# Designing a minibinder against a phage repressor

The target is a phage repressor from Enterobacterales, or possibly one domain of it.

Target sequence: METGKRIRQLRKAKNMTILELATSVGSDVGNISRLERGVQGFTEQLLVKISAALGVKVADLFTEEELGIDPVDKTVNTEVKSYVVAVLDAKASAGNGVAVFNEVDETISSIIYENDKAMEIFGHRPAESMRVITVVGDSMSGTIETGDNIFVDISKDYFDGDGIYVFKFKGSLMVKRLQFTADGLLVRSDNPKYADWLIREENEKYLKVLGRVIYTHSVTRYV

Its site combines a strand running from Ser109 to Tyr113, a largely nonpolar patch around Leu47, Val58 and Phe62, and acidic residues including Glu44, Asp70 and Glu114. The binder is a 90-residue miniprotein that presents several strands and a helix to this surface.

Starting binder: SLSDAEPTGLSLILRRAEPDAWFAGLVFELAGRSERALFFVREEPSGRLRAAAIRSSLPDGLSPAQVRRLRRAVRRMTRAYVDAEARRRR

Backbone model:
Amino acid sequence: METGKRIRQLRKAKNMTILELATSVGSDVGNISRLERGVQGFTEQLLVKISAALGVKVADLFTEEELGIDPVDKTVNTEVKSYVVAVLDAKASAGNGVAVFNEVDETISSIIYENDKAMEIFGHRPAESMRVITVVGDSMSGTIETGDNIFVDISKDYFDGDGIYVFKFKGSLMVKRLQFTADGLLVRSDNPKYADWLIREENEKYLKVLGRVIYTHSVTRYV
Amino acid sequence: SLSDAEPTGLSLILRRAEPDAWFAGLVFELAGRSERALFFVREEPSGRLRAAAIRSSLPDGLSPAQVRRLRRAVRRMTRAYVDAEARRRR
């Protein structure tokens, strides 16, 4: 049974019109009608809203047949190793905003890679040293766009050569290119609209590096 | 055509929907193309995982056998996550 047919069944059992359901989830009659008929796809967010409007769990939108039991190949269930990376509820500012990046941020999702894919992206870096956060702002545009997820090696909590870092300076969380110069650490925005600036030796006490952004040549577009 | 291709390059994004259930976004390569599919995963009280494809999210032209392979991969990778979380709590 398709999810759309299950939704229609549950809606009718509740004596709810299509208009009432559409209104409850911030949609329209045409959209809900197409979803119920299987002509239009669901988003995760819409499924959550529909289940709430129907007074059921999200799981109740799926039949036992749809949740089918697939006998896992018993010979491989212990041999498959995966690389699990936490996506944090933290946003790094690439411009002028304030974002929270700390170890108390809650994980909002996880990304699981099979080991061969993980080797392409991360090499030998342990998964526990990797964090994913969302970039806001546009100061690194051309390299990192606003809304991109970045993979951060938090074991590099110091300047480890020229590269892109997540750091705090005087309390502000930033994502910028750092470069060593004779006069100090040059802070560069890859977006030319933003001016470079310098962290001189006397101001290094205000710098706290949180991690280095990993840049790979894999087919996955993560920096 | 695509009916015999193996999905490769798998990554899975899990987002918890309920204490014992997740939305699982699978990203993979099939015959040289990057593809995506959305699944719903539920853990039974026994610890057994079940997964359902959100059929409207499936790439066009997948065979039933290919859908079963994707579902198996989703369950396997979700199992790895659940096991990793259990180790972390110890």
């Amino acid at each position: 049974m398709e999810t759309g047919k299950r939704i229609r069944q549950l809606r009718k059992a509740k004596n709810m019109t299509i208009l009432e359901l559409a209104t409850s989830v911030g949609s329209d009659v045409g959209n809900i009608s197409r979803l119920e008929r299987g002509v239009q796809g669901f988003t995760e967010q819409l499924l959550v809203k529909i289940s709430a409007a129907l007074g059921v769990k999200v799981a109740d939108l799926f039949t036992e047949e749809e949740l089918g039991i697939d006998p896992v190949d018993k010979t491989v269930n212990t041999e498959v190793k995966s690389y699990v990376v936490a996506v944090l509820d933290a946003k790094a500012s690439a411009g002028n905003g304030v974002a929270v990046f700390n170890e108390v941020d809650e994980t909002i999702s996880s990304i699981i890679y099979e080991n061969d894919k993980a080797m392409e992206i991360f090499g030998h870096r342990p998964a526990e040293s990797m964090r994913v956060i969302t970039v806001v702002g546009d100061s690194m545009s051309g390299t990192i766009e606003t809304g991109d997820n970045i993979f951060v090696d938090i074991s590099k909590d110091y300047f480890d050569g020229d590269g892109i870092y997540v750091f705090k300076f005087k309390g502000s969380l930033m994502v910028k290119r750092l470069q060593f110069t004779a006069d100090g650490l040059l802070v560069r925005s890859d977006n030319p609209k933003y001016a470079d600036w310098l962290i001189r030796e006397e101001n290094e006490k205000y710098l706290k590096v949180l991690g280095r952004v990993i840049y790979t040549h894999s087919v996955t577009r993560y920096v | 055509s695509l009916s015999d291709a193996e999905p490769t390059g798998l990554s899975l994004i899990l987002r918890r929907a309920e204490p014992d259930a997740w939305f699982a976004g699978l990203v993979f390569e099939l015959a040289g193309r990057s593809e995506r599919a959305l699944f719903f995963v539920r853990e039974e009280p026994s610890g057994r995982l079940r997964a359902a494809a959100i059929r409207s999210s499936l790439p066009d032209g997948l065979s039933p056998a290919q859908v079963r392979r994707l579902r198996r991969a989703v369950r396997r990778m979700t199992r790895a996550y659940v096991d990793a979380e259990a180790r972390r709590r110890r």

All structures and binding outcomes here are computed, and none is measured. Each design is made from, and compared with, the reference, meaning the best design so far. Substitutions are always in the binder.

1. What happens when Arg15, in the first strand, goes to Thr and Ile54, in the fourth, goes to Tyr? Predicted binding stays about the same, and the reference stands. Arg15 forms a salt bridge with the target's Glu44, whereas Thr rests against the target's Ser109. Tyr54 keeps the contact that Ile makes with the target's Phe62 and also reaches its Phe42 and Leu47. The added packing may offset the lost salt bridge, or neither may matter much.

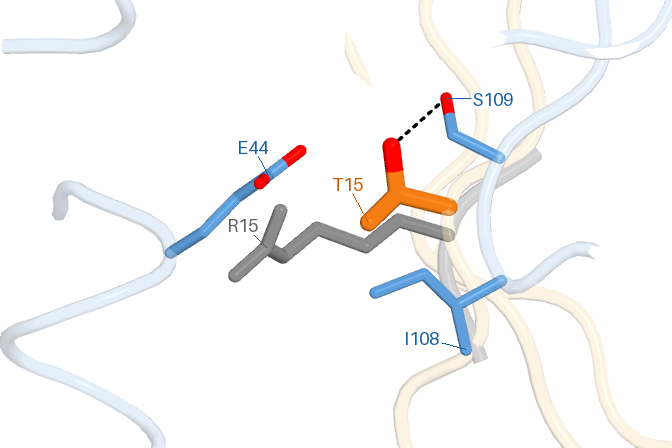
Arg15 to Thr beside the target's Glu44, Ile108 and Ser109, with the old side chain gray, the new one orange and target residues blue. Only one of the repeated predictions is pictured each time, with dashes for its possible hydrogen bonds; the text goes by what most predictions agree on, which may be fewer bonds.

2. How does Arg72 to Lys, in the helix, affect the design? The modelled interaction is essentially unchanged, so Arg stays. It only grazes the target's Asp70, and Lys has no lasting contact. Exchanging one positive side chain for another at the fringe apparently costs little.

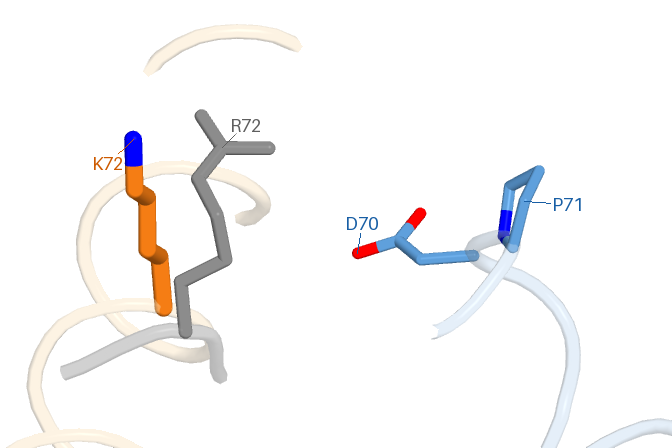
Arg72 to Lys, with the target's Asp70 and Pro71.

3. What follows from Glu18 to Asp in the first strand, together with Phe23 to Leu in the second? The pair is predicted to weaken binding and is dropped. In the reference, Glu18 lies against the target's Lys57 and Val58 and hydrogen-bonds to the Val58 backbone, while Phe23 fits among the target's Glu44, Leu47, Val48 and Val58. The variant cannot be placed reliably on the target. Both replacements are smaller and may fall short of their partners, but their effects cannot be separated.

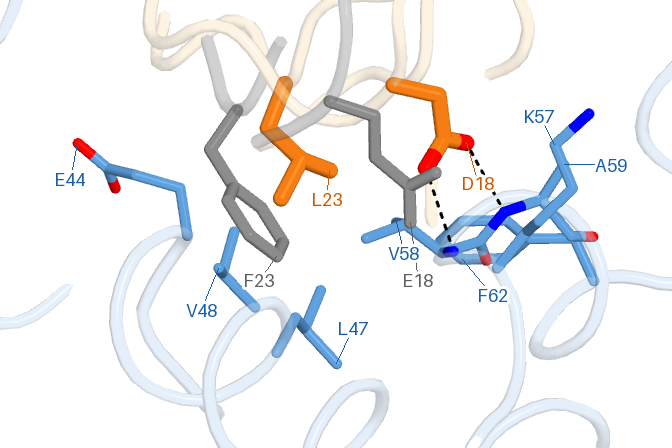
Phe23 to Leu and Glu18 to Asp, with the target's Glu44, Leu47, Val48, Lys57, Val58, Ala59 and Phe62.

4. What does Ala84 to Val do, near the end of the helix? The modelled interaction gets stronger, and this design becomes the reference. Ala makes no persistent contact, but Val reaches a target valine that happens also to be numbered 84. The larger, branched side chain probably closes a small gap between nonpolar surfaces.

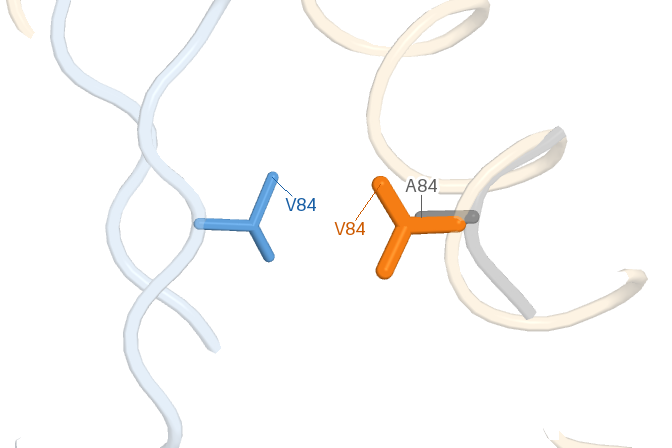
The binder's Ala84 to Val, with the target's Val84.

5. How does the binder fare with Leu12 to Arg in the first strand and Arg48 to Leu in the fourth? Predicted binding is much weaker, and neither is kept. Leu12 pairs its backbone with the target's Ile112 and packs against that residue, while Arg48 merely brushes the target's Ile69. No dependable binding arrangement emerges for the variant. A charge beside a nonpolar partner is the likelier cause, although this design does not isolate it.

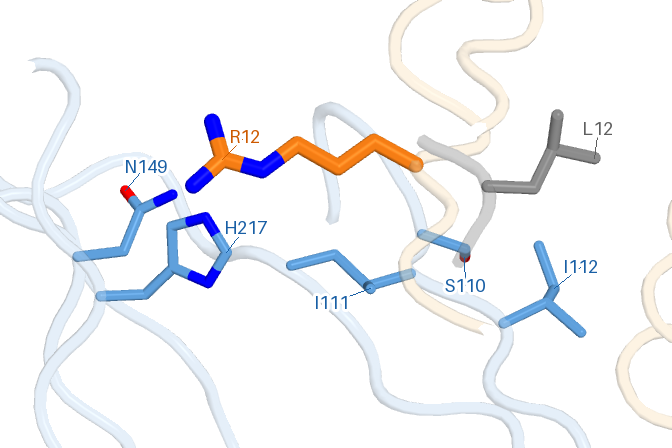
Leu12 to Arg, with the variant laid onto the earlier design's pose, near the target's Ser110, Ile111, Ile112, Asn149 and His217.

6. What comes of two helix substitutions, Gln66 to Leu and Asp83 to Glu? Together they are predicted to strengthen binding, and both enter the reference. Neither position holds a contact with the target before or after. Elsewhere, binder Leu10 gains backbone hydrogen bonding to the target's Glu114, and binder Leu14 to its Ser109. Both new residues generally favor helices, so a steadier fold might help indirectly, but neither can be credited alone.

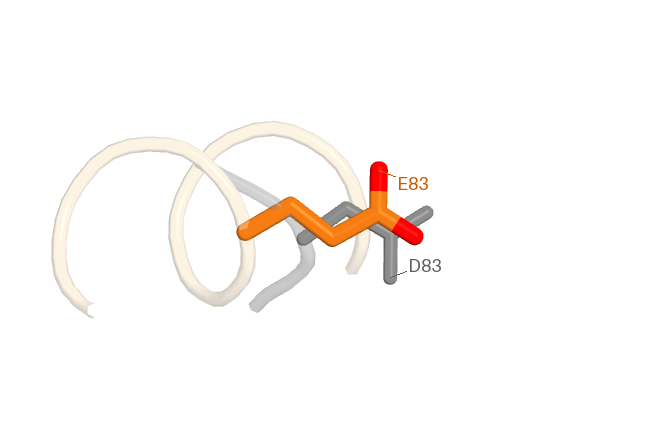
Asp83 to Glu, with no target residue close enough to draw.

7. Does Thr8 to Ser, in the loop before the first strand, make a difference? Predicted binding hardly moves, and Thr remains. Either residue only skims the target's Glu114, so the methyl group that distinguishes them seems to contribute little.

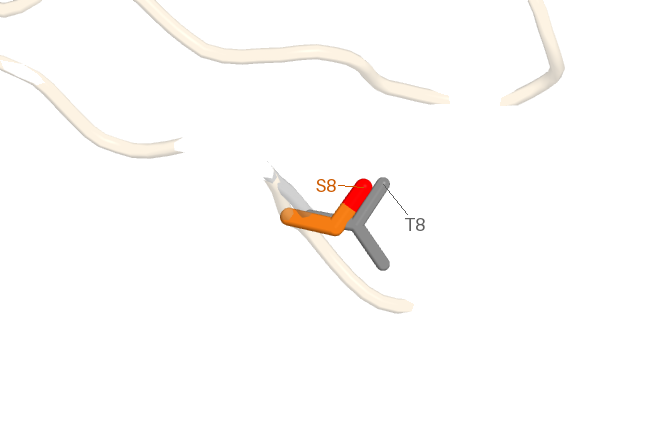
Thr8 to Ser, with no target residue near enough to show.

8. What about Leu10 to Phe, in the same loop? The modelled interaction gets weaker, so Leu is retained. Phe still lies against the target's Glu114, but the backbone hydrogen bonding that Leu makes to it disappears. The bulkier ring may push the main chain out of alignment.

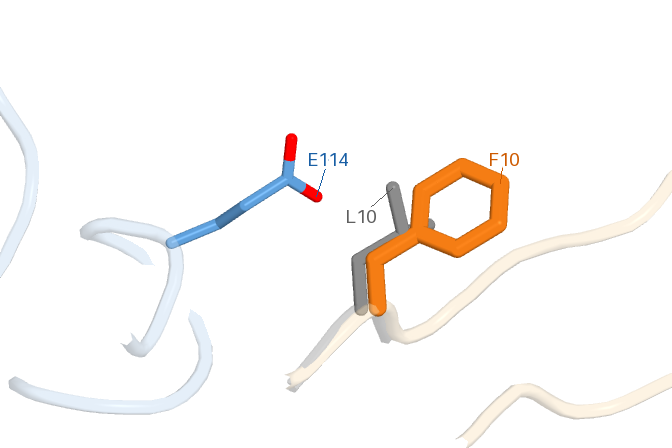
Leu10 to Phe, with the target's Glu114.

9. What is the effect of Leu12 to Gln on its own? It is predicted to weaken binding greatly, and the reference is unchanged. Both the backbone pairing and the packing with the target's Ile112 vanish, and the binder sits differently on the target. Gln is near Leu in size but polar, which suggests that the strand pairing relies on nonpolar packing here.

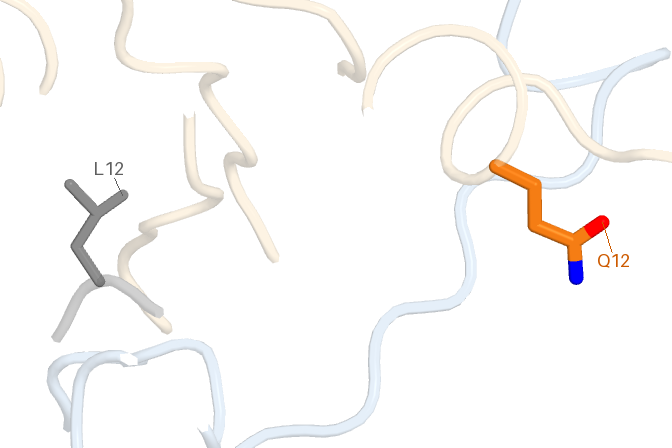
Leu12 to Gln, with the old binder laid onto the new pose and no target residue close enough to draw.

10. Where do Ser56 to Asn, in the fourth strand, and Glu85 to Gln, in the helix, leave the design? Predicted binding is about level, and they are not adopted. Asn stays against the target's Gly41 but lacks the hydrogen bond from Ser to its Phe42 backbone. Position 85 touches the target's Ala86 only lightly either way. Binder Arg36 and Arg55 pick up contacts with the target's Tyr222 and Met1, respectively, with no evident net benefit.

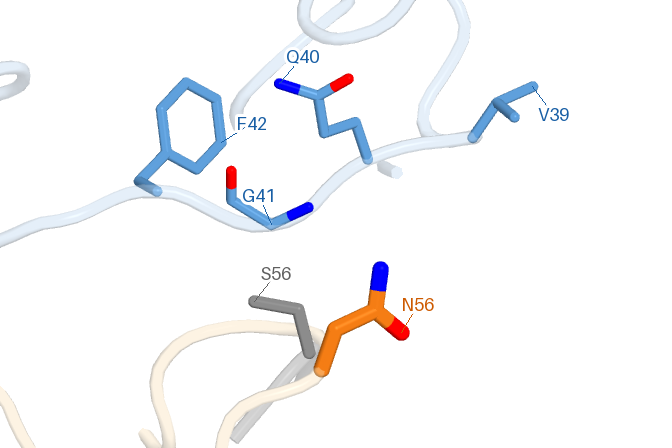
Ser56 to Asn, with the target's Val39, Gln40, Gly41 and Phe42.

11. What results from Arg15 to Met, combined with Arg88 to Gly at the helix end? The modelled interaction gets far weaker, and both arginines stay. Met loses the salt bridge to the target's Glu44 and only grazes its Ile108 and Ser109. Gly removes a positive charge from beside the target's Arg131, which should be welcome, but may loosen the helix. Binder Leu10 also loses a hydrogen bond, and Ser56 its contacts. Since design 1 gives up the same salt bridge without a net penalty, that loss may not be the whole explanation.

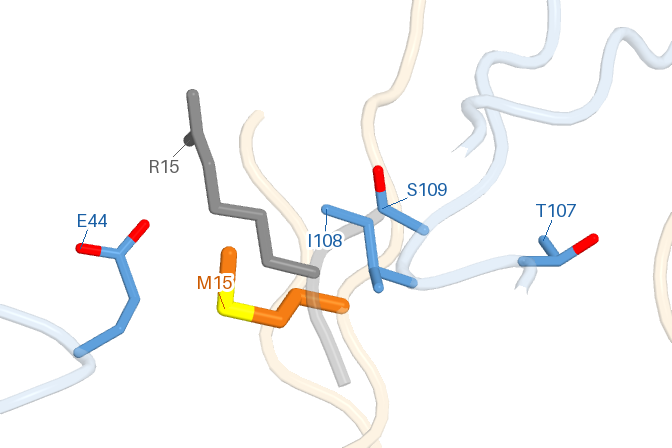
Arg15 to Met, with the target's Glu44, Thr107, Ile108 and Ser109.

12. How does Leu12 to Tyr compare with the reference? Binding is predicted to be much weaker, and Leu stays. Tyr preserves the pairing and packing with the target's Ile112, and binder Arg36 gains contact with its Tyr222. Along the strand, however, binder Leu10 loses a hydrogen bond to the target's Glu114, Leu14 its pairing with Ser109, and Arg15 its packing on Ile108. The large ring may disturb its neighbors. Taken with Arg and Gln, this suggests that position 12 needs both nonpolar character and moderate size.

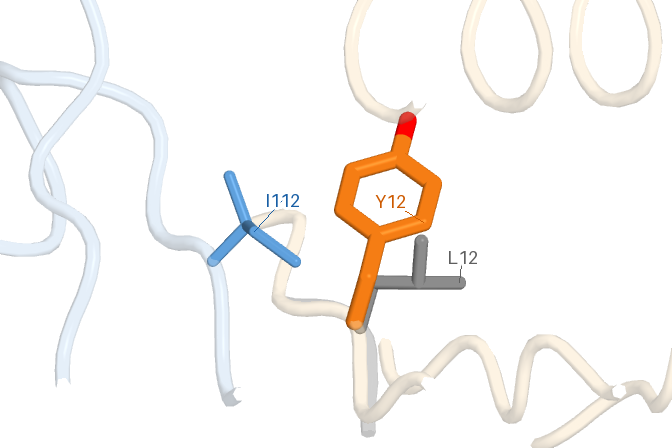
Leu12 to Tyr, with the target's Ile112.

13. What happens with Gly25 to Thr in the second strand and Ala53 to Phe in the fourth? The pair is predicted to strengthen binding and is carried into the reference. Neither position has a sustained target contact in either form, and binder Leu10 loses a hydrogen bond while Ser56 loses its contacts, so the interface does not explain the gain. Thr and Phe suit strands better than Gly and Ala do, and may stabilize the binder's own sheet.

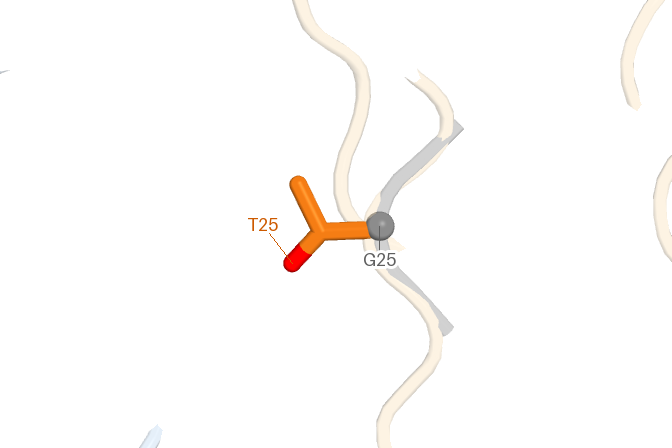
Gly25 to Thr, with no target residue within drawing range.

14. What do Leu14 to Lys, in the first strand, and Tyr81 to Phe, in the helix, do together? Predicted binding falls sharply, and both are discarded. Leu14 pairs with the backbone of the target's Ser109 and Ser110 and packs on its Ile112, whereas Lys only brushes Thr107 and Ser109. Phe81 keeps Tyr's contacts with the target's Val84, Ser110 and Ile112 but loses Ser109. Binder Leu10 and Arg16 also lose their hold, and new backbone pairing between binder Ala51 and the target's Gly68 does not compensate. Lys is the more plausible cause, though it is not tested alone.

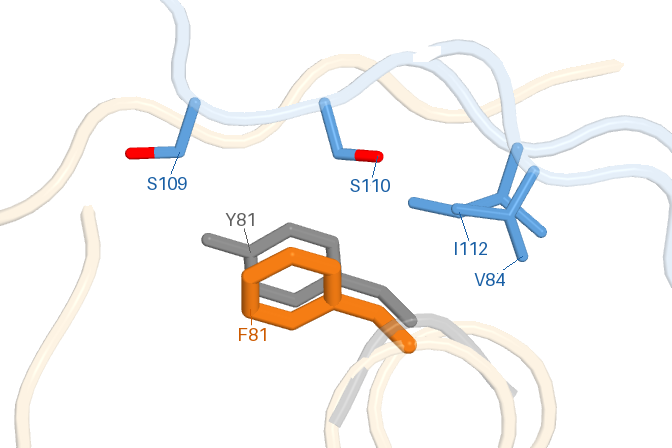
Tyr81 to Phe, with the target's Val84, Ser109, Ser110 and Ile112.

15. What does Ile54 to Lys do? The modelled interaction gets weaker, so Ile is kept. Ile packs against the target's Leu47 and Phe62, while Lys lies against its Thr3 and Phe42 instead. Tyr is tolerated here in design 1, alongside another substitution, so the patch seems to accept extra bulk more readily than charge.

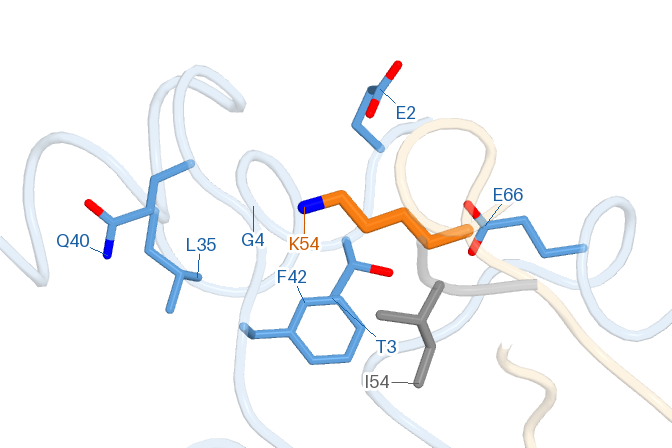
Ile54 to Lys, with the target's Glu2, Thr3, Gly4, Leu35, Gln40, Phe42 and Glu66.

The best overall is design 13, which carries Gly25 to Thr, Ala53 to Phe, Gln66 to Leu, Asp83 to Glu and Ala84 to Val. It is predicted to bind far more strongly than the starting binder, with a confidently modelled interface.

Final binder: SLSDAEPTGLSLILRRAEPDAWFATLVFELAGRSERALFFVREEPSGRLRAAFIRSSLPDGLSPALVRRLRRAVRRMTRAYVEVEARRRR

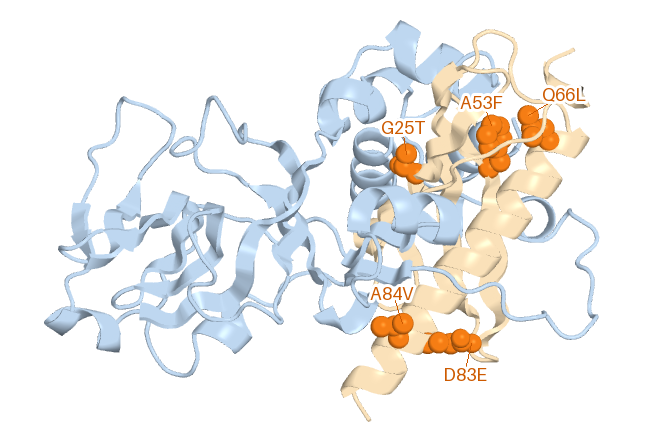
The final complex, with the target pale blue, the binder pale orange and side chains that differ from the start as orange spheres.

The predictions favor a binder whose residues 10 to 16 run along the target's Ser109 to Glu114, joined by backbone hydrogen bonds. Leu is preferred at binder positions 10 and 12, and probably 14, with the latter two packing on the target's Ile112. The helix adds Met77 and Tyr81 over that same residue, and a small nonpolar Val84 against the target's Val84.

On the target's patch of Leu47, Val48, Val58 and Phe62, the models favor nonpolar or aromatic side chains, supplied by binder Phe23, Phe40, Ala52 and Ile54, with Glu18 reaching the target's Val58 backbone. Binder Arg15, Arg71 and Arg76 form salt bridges with the target's Glu44, Asp70 and Glu114, respectively, though their individual value is not established. Residues that suit the binder's own strands and helix may help without touching the target.

The predictions argue against polar, charged or bulky residues at position 12, Phe at 10 and Lys at 54. They also disfavor, with less certainty because these come only in pairs, Lys at 14, shorter side chains at 18 and 23, and Met15 combined with Gly88.